# Refining a nanobody against Immunity protein 10

The starting design is a nanobody that lies across strands and loops of its target, Immunity protein 10 from Stenotrophomonas.

Target sequence: MYTFNASVVFIEDDSHCLVVGLADGADDPSHYLILQSSRNFDEQDIRLGMDRLHLEIGGALQPCYGGLESVVLREVSLELLISGEARKKLGIDGAIEVVLTDVSCRARLDVALAQMCAANGVPFVAERK

Starting nanobody: EVQLVESGGGLVQAGGSLRLSCAASGFIYSTDTWTWYRQAPGKEREWVAAIYFNVLKLYADSVKGRFTISRDNSKNTVYLQMNSLKPEDTAVYYCNVKRGLAPPGGDEYWGQGTQVTVSS

A model of the two together, with the target as the first chain:
């Protein structure tokens, strides 16, 4: 299992992509999680399978594309279930769990994750407070 | 079309400091990733530091605590502050911009590089 406390949450949305990031610090964090849903792909991206949701964690051997099986946004945490293939690529054994140390961003996370998961066919549940 | 121009390189004594700049012309997205690479003579180009979205700053182990990356959106410029320089830091430093975080296959832009030489 890959787990950390996020003190940094960022959401970027422009005509190119939607990004959701969480980290245990802004400056050289020990742990981070980044999800990116791109809106534009070239033919090389498609050939390489990079037209699927980008999933990246700090300390991993490589990012992965398309291995996100479900996302649950709990009251104070975010839980990601990932495929066996994605676990091998990321070099982890189990799910990803991020504790939200500042819940002021939770509503923005809910909206962004719902959009991102819907666009990529990923089950998403947000628990009510 | 994006063009990148690095500047700020030069000759410096070990223990000294330099600040590199990378100025972009053309359209830059808020989600673009800026990265510094370096290449020493006879070696492969290596990743040095990156900044994601003005928020997340990442560093190679060899430069942690000595180098700082920063971004000035008003000038469309990224900086690399290099302190406590060592002879091992001698290299041509390259600025790179990628669309988002995706690996190669999307748009990627490189500068021509700036030479940094650290004498002992």
């Amino acid at each position: 299992m890959y787990t950390f406390n996020a003190s940094v949450v960022f959401i970027e949305d422009d005509s190119h992509c939607l990004v959701v990031g969480l980290a245990d610090g802004a400056d050289d964090p020990s742990h981070y999680l980044i999800l990116q849903s791109s809106r534009n792909f070239d033919e090389q991206d498609i050939r390489l399978g990079m037209d699927r949701l980008h999933l990246e964690i700090g300390g991993a051997l490589q990012p992965c594309y398309g291995g996100l099986e479900s996302v649950v946004l709990r009251e104070v945490s975010l839980e990601l279930l990932i495929s066996g293939e994605a676990r091998k690529k990321l070099g982890i054994d189990g799910a990803i769990e991020v504790v939200l140390t500042d819940v002021s961003c939770r509503a923005r996370l809910d909206v962004a994750l719902a959009q991102m998961c819907a666009a990529n066919g990923v089950p998403f549940v947000a628990e009510r407070k | 079309e994006v063009q990148l121009v690095e500047s700020g390189g030069g000759l410096v004594q070990a223990g000294g400091s330099l600040r590199l700049s990378c100025a972009a012309s053309g359209f830059i997205y808020s989600t673009d990733t800026w990265t510094w690479y370096r290449q020493a003579p006879g070696k492969e180009r290596e990743w040095v530091a990156a900044i994601y979205f003005n928020v997340l700053k990442l560093y190679a182990d060899s430069v942690k605590g000595r180098f700082t990356i920063s971004r000035d959106n008003s000038k469309n410029t990224v900086y690399l502050q290099m302190n406590s320089l060592k002879p091992e830091d001698t290299a041509v430093y390259y600025c790179n911009v990628k669309r988002g975080l995706a690996p190669p296959g999307g748009d990627e832009y490189w500068g021509q590089g700036t030479q940094v030489t650290v004498s002992s």

The binder's CDR2 loop supplies most of the interface. It covers the target's hydrophobic Phe10, Val19, Pro29, Tyr32 and Ile34, and pairs backbone to backbone with the target loop at Ala26 and Asp28. CDR1 sits by target Asp14 and His16, while CDR3 reaches target Gln36, His54 and Tyr65.

All structures and outcomes described here are computed predictions, not measurements.

## 1. What does Tyr52Arg/Leu101Ile do?

The pair is predicted to be tolerated, and the starting design stays. Arg52 trades packing against target Ile34 for a salt bridge with target Glu56. Ile101 still touches target His54 but lacks the backbone hydrogen bond to target Gln36, so gains and losses may cancel.

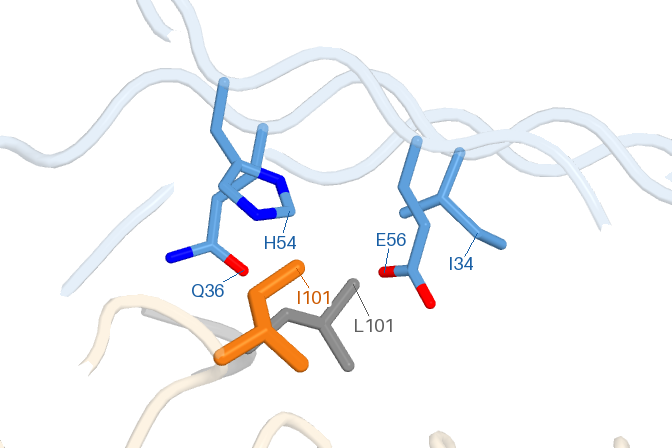
Leu101Ile, with the old side chain in gray, the new one in orange, and target Ile34, Gln36, His54 and Glu56 in blue. These views use one predicted model apiece and draw its polar contacts as dashes; the text goes by what most predictions agree on, which may be fewer bonds.

## 2. How does Leu58Glu/Gly100Asn fare?

It is predicted to bind far worse and is dropped. No reliable binding arrangement emerges. Leu58 rests against target Pro29 and Tyr32, a greasy surface that probably suits a carboxylate poorly, although the change at binder Gly100 may also matter.

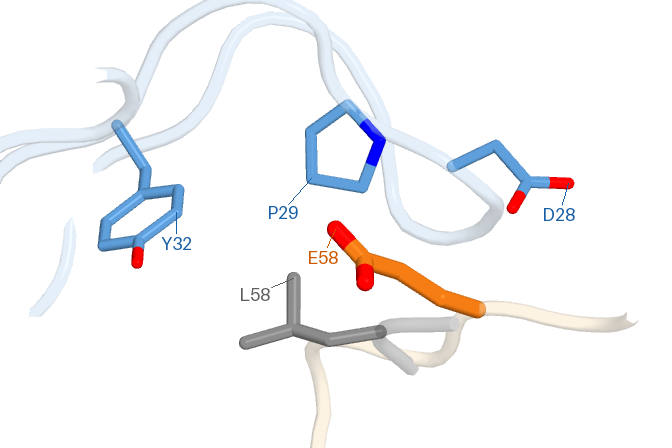
Leu58Glu beside target Asp28, Pro29 and Tyr32.

## 3. What follows from Tyr29His/Lys57Arg/Leu101Ile/Gly105Ser?

This step brings a predicted gain and becomes the best design so far. Arg57 keeps the backbone pairing and adds a salt bridge to target Asp27. Ile101 picks up target Ile34 and Glu56, and Ser105 forms a backbone hydrogen bond with target Asp45, while His29 lets go of target His16. No single replacement can take the credit.

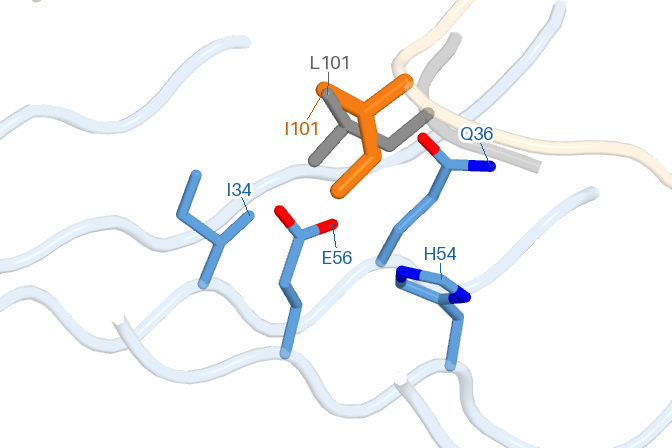
Leu101Ile among target Ile34, Gln36, His54 and Glu56.

## 4. Does Tyr59Glu/Ile101Val help or hurt?

The predicted loss is large, and neither replacement is kept. The variant cannot be placed with confidence. Tyr59 contacts target Asp27 and Asp28, which would plausibly repel glutamate, and valine offers less packing surface than the binder's Ile101.

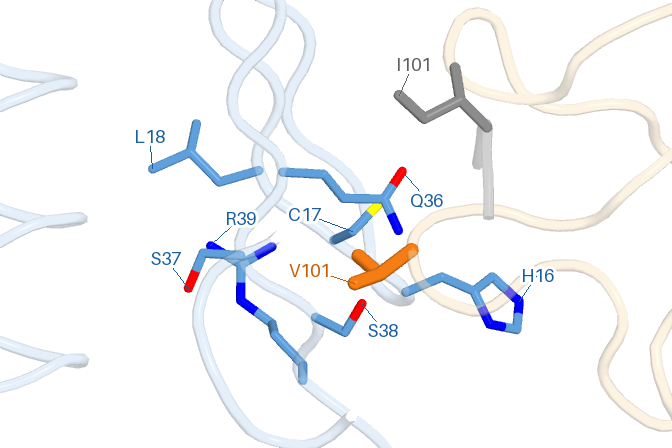
Ile101Val, laid onto the earlier design's pose, near target His16, Gln36 and Ser38.

## 5. What is the effect of Leu58Phe?

It is predicted to bind better and is carried forward. Phe58 touches the same target residues as leucine, Pro29 and Tyr32, but an aromatic face probably fits those rings more closely. Nearby, binder Tyr59 gains a backbone hydrogen bond to target Asp28, while binder Lys64 loses its salt bridge there.

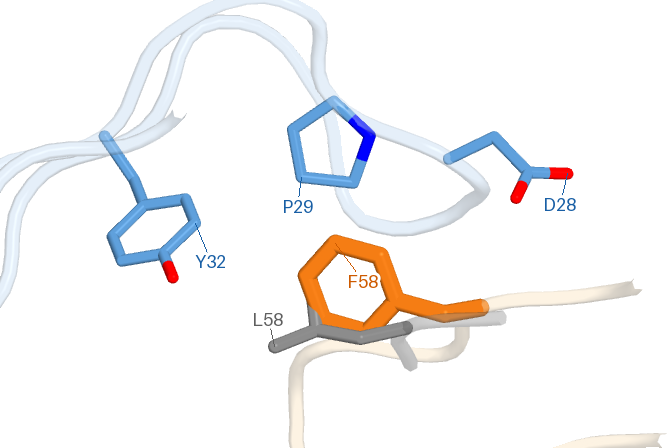
Leu58Phe with target Asp28, Pro29 and Tyr32.

## 6. How does Tyr52Phe/Leu56Ala/Tyr59Arg/Ser105Asp compare?

It comes out far behind in the prediction and is discarded. With no dependable complex to inspect, the old contacts offer the only clues. Phe52 lacks the hydroxyl that bonds to target Glu56, Ala56 removes bulk from against target Phe10, Ala23 and Tyr32, and Asp105 brings negative charge near target Asp45. Any of the replacements could contribute.

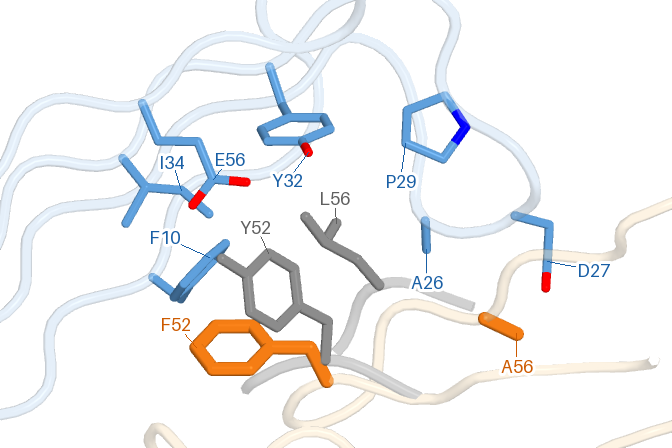
Leu56Ala and Tyr52Phe, overlaid on the earlier pose, with target Phe10, Tyr32, Ile34 and Glu56.

## 7. What happens with Tyr59Glu alone?

It is predicted to be very damaging, so Tyr59 stays. Glu59 retains the backbone hydrogen bond to target Asp28 but puts its own negative charge close to that aspartate. Repulsion is the likely cause, and it could also account for step 4.

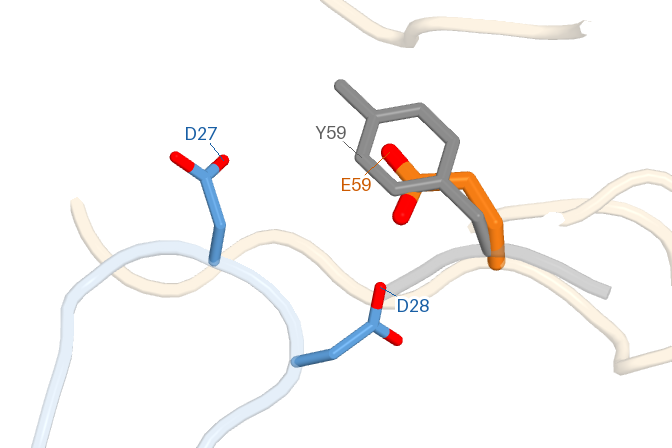
Tyr59Glu next to target Asp27 and Asp28.

## 8. Where does His29Tyr/Arg57Thr land?

It falls behind in the prediction and is set aside. Thr57 preserves the backbone pairing but has only a hydrogen bond to target Asp27 in place of the salt bridge. Tyr29 packs against target Asp14 without histidine's hydrogen bond. Either change may outweigh the contacts that binder Thr31 gains.

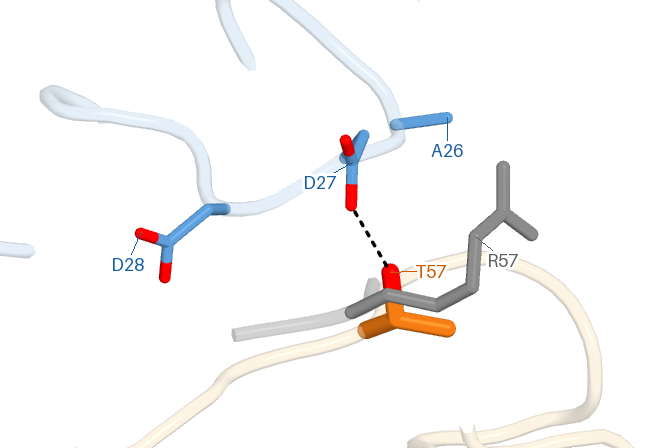
Arg57Thr alongside target Ala26, Asp27 and Asp28.

## 9. What comes of Val55Phe/Leu56Ile/Arg57Asn/Phe58Trp?

Predicted binding is about level, leaving the best design so far unchanged. Phe55 extends beyond target Phe10 to Gly21, Leu22 and Ile34, while Ile56 and Trp58 both meet target Pro29 and Tyr32. Asn57 gives up the salt bridge to target Asp27, perhaps offsetting the broader hydrophobic contact.

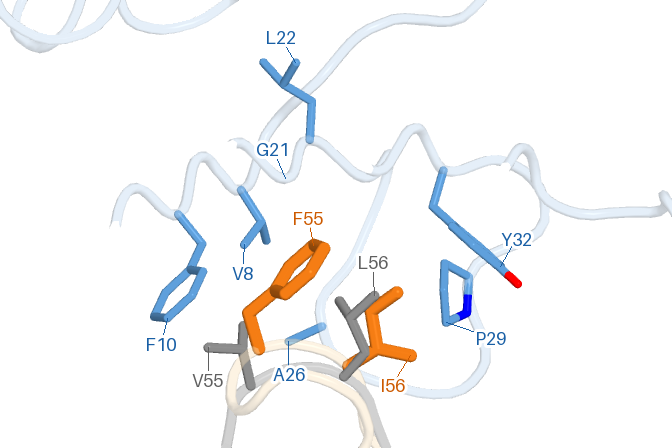
Val55Phe and Leu56Ile with target Phe10, Gly21, Leu22, Pro29 and Tyr32.

## 10. How does the design respond to Tyr52Leu/Leu56Ile/Ile101Glu/Pro103Leu?

A large predicted loss rules this step out. The nanobody shifts on the target. Leu52 finds no lasting contact where tyrosine meets target Tyr32, Ile34 and Glu56, and Glu101 abandons the packing against target Gln36, Ser38 and His54. Losing these supports together may explain the movement.

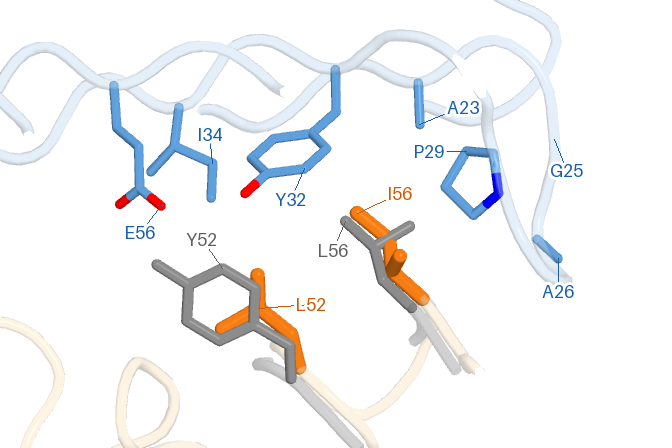
Leu56Ile and Tyr52Leu near target Ala23, Pro29, Tyr32, Ile34 and Glu56.

## 11. What does Leu56Arg/Ala102Glu do?

The pair is predicted to bind much worse and is not kept. Its placement is uncertain. Leu56 lies against target Phe10, Ala23 and Tyr32, where a charged group would probably be costly to bury, though Glu102 may share the blame.

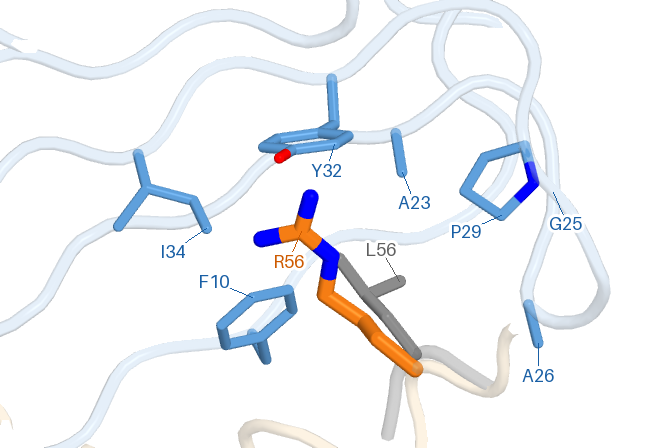
Leu56Arg, superimposed on the earlier pose, among target Phe10, Ala23 and Tyr32.

## 12. Does His29Lys/Arg57Thr/Phe58His/Pro103Gly help or hurt?

This set is predicted to be highly damaging and is dropped. No convincing complex is found. Thr57 cannot form the salt bridge to target Asp27, and His58 offers target Pro29 and Tyr32 a more polar ring. Gly103 may also loosen CDR3, but the effects cannot be separated.

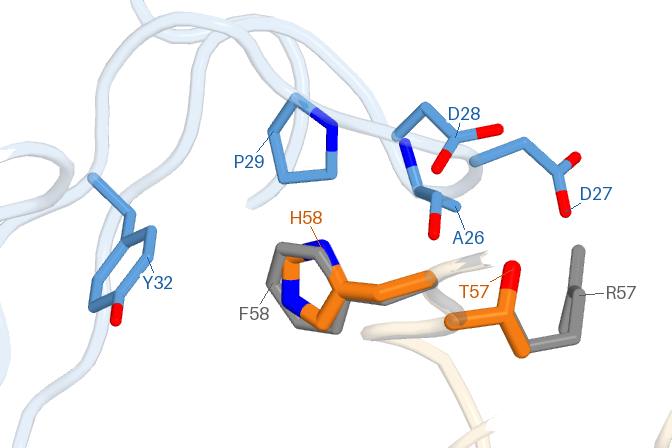
Arg57Thr and Phe58His, placed on the earlier pose, with target Asp27, Asp28, Pro29 and Tyr32.

## 13. How does Thr31Phe/Tyr52Phe fare?

It is predicted to bind worse, and the design from step 5 stands. Phe31 makes fuller contact than threonine, meeting target His16, Cys17 and Gln36. Phe52, however, loses both the hydrogen bond to target Glu56 and the surrounding packing, suggesting that the hydroxyl helps hold the ring in place.

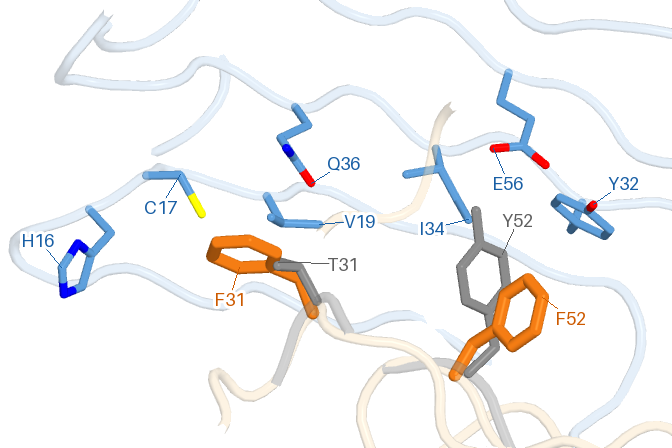
Thr31Phe and Tyr52Phe with target His16, Cys17, Tyr32, Gln36 and Glu56.

## 14. What follows from Tyr52Arg/Tyr59Arg?

The pair comes out ahead in the prediction and becomes the best design so far. Arg52 exchanges tyrosine's contacts for a salt bridge to target Glu56 and a hydrogen bond to target Tyr32. Arg59 keeps the contacts with target Asp28 and adds a salt bridge. Complementary charge probably explains the gain, mirroring step 7, though neither arginine is tested alone.

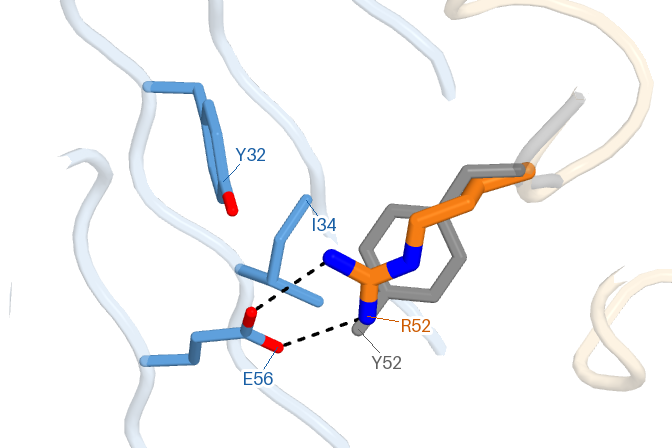
Tyr52Arg beside target Tyr32, Ile34 and Glu56.

## 15. What is the effect of Arg52Lys/Leu56Gln?

The result is a large predicted loss, so Arg52 and Leu56 remain. The variant has no trustworthy pose. Lysine keeps the charge but may not span target Tyr32 and Glu56 as arginine does, and glutamine brings a polar amide to where leucine touches target Phe10.

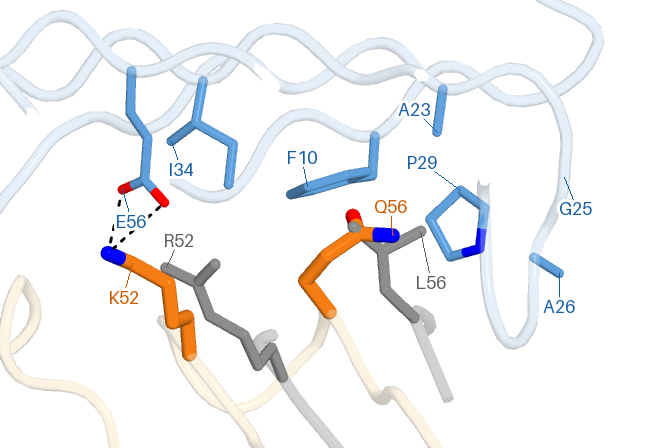
Leu56Gln and Arg52Lys near target Phe10, Ala23, Ile34 and Glu56.

## 16. How does Phe58Leu/Ala102Arg compare?

It is predicted to be damaging and is left behind. Where alanine only grazes the surface, Arg102 reaches target Phe41 and Met50 and forms a salt bridge with target Asp45. Yet Leu58 loses target Tyr32, and binder His29 loses target Asp14. Given step 5, removing the aromatic ring is a likely contributor.

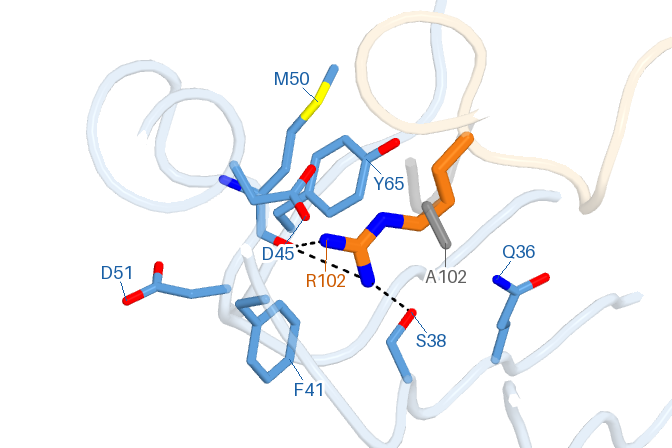
Ala102Arg among target Phe41, Asp45, Met50 and Tyr65.

## 17. What happens with Val55Leu/Arg57His?

The prediction is essentially unchanged, and the pair is not adopted. Leu55 touches target Val8 as well as Phe10. His57 keeps the backbone pairing and swaps the salt bridge for hydrogen bonds to target Ala26 and Asp27. Overall, the trade appears even.

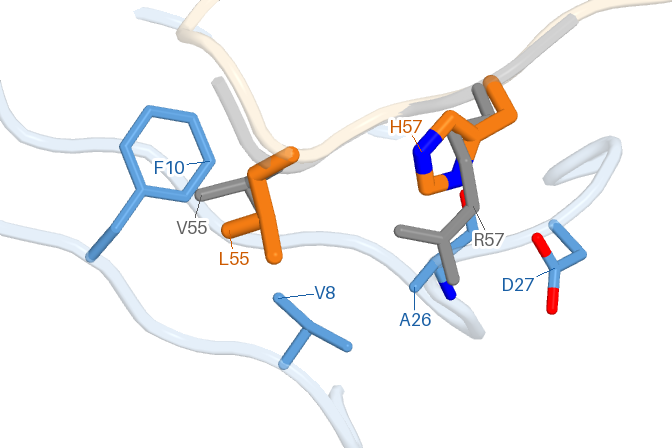
Arg57His and Val55Leu with target Val8, Phe10, Ala26 and Asp27.

## The best design and what the target wants

The overall best is the design from step 14, which is predicted to bind far better than the start and has a confidently modelled interface. It carries Tyr29His/Tyr52Arg/Lys57Arg/Leu58Phe/Tyr59Arg/Leu101Ile/Gly105Ser.

Final nanobody: EVQLVESGGGLVQAGGSLRLSCAASGFIHSTDTWTWYRQAPGKEREWVAAIRFNVLRFRADSVKGRFTISRDNSKNTVYLQMNSLKPEDTAVYYCNVKRGIAPPSGDEYWGQGTQVTVSS

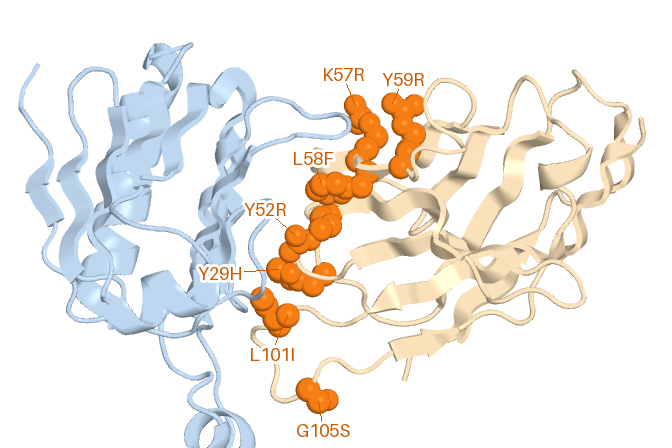
The final complex, with the target in pale blue, the binder in pale orange and side chains that differ from the start as orange spheres.

The predictions favor an interface carried by CDR2, combining positive charge with hydrophobic packing. Arginines at binder positions 52, 57 and 59 pair with target Glu56, Asp27 and Asp28, respectively, while the backbone at binder position 57 bonds to the target's acidic loop. Phenylalanine at binder position 58 suits target Pro29 and Tyr32, and is the only gain isolated by a single replacement. Hydrophobic side chains at binder positions 53, 55 and 56 cover target Phe10, with room for more bulk at 55. Binder His29 and Ile101 lend support at target Asp14 and His54.

The predictions argue most directly against negative charge at binder position 59. With less certainty, since the replacements come in groups, they also disfavor small, polar or charged side chains at binder position 56, polar or acidic ones at 58, and purely hydrophobic ones at 52.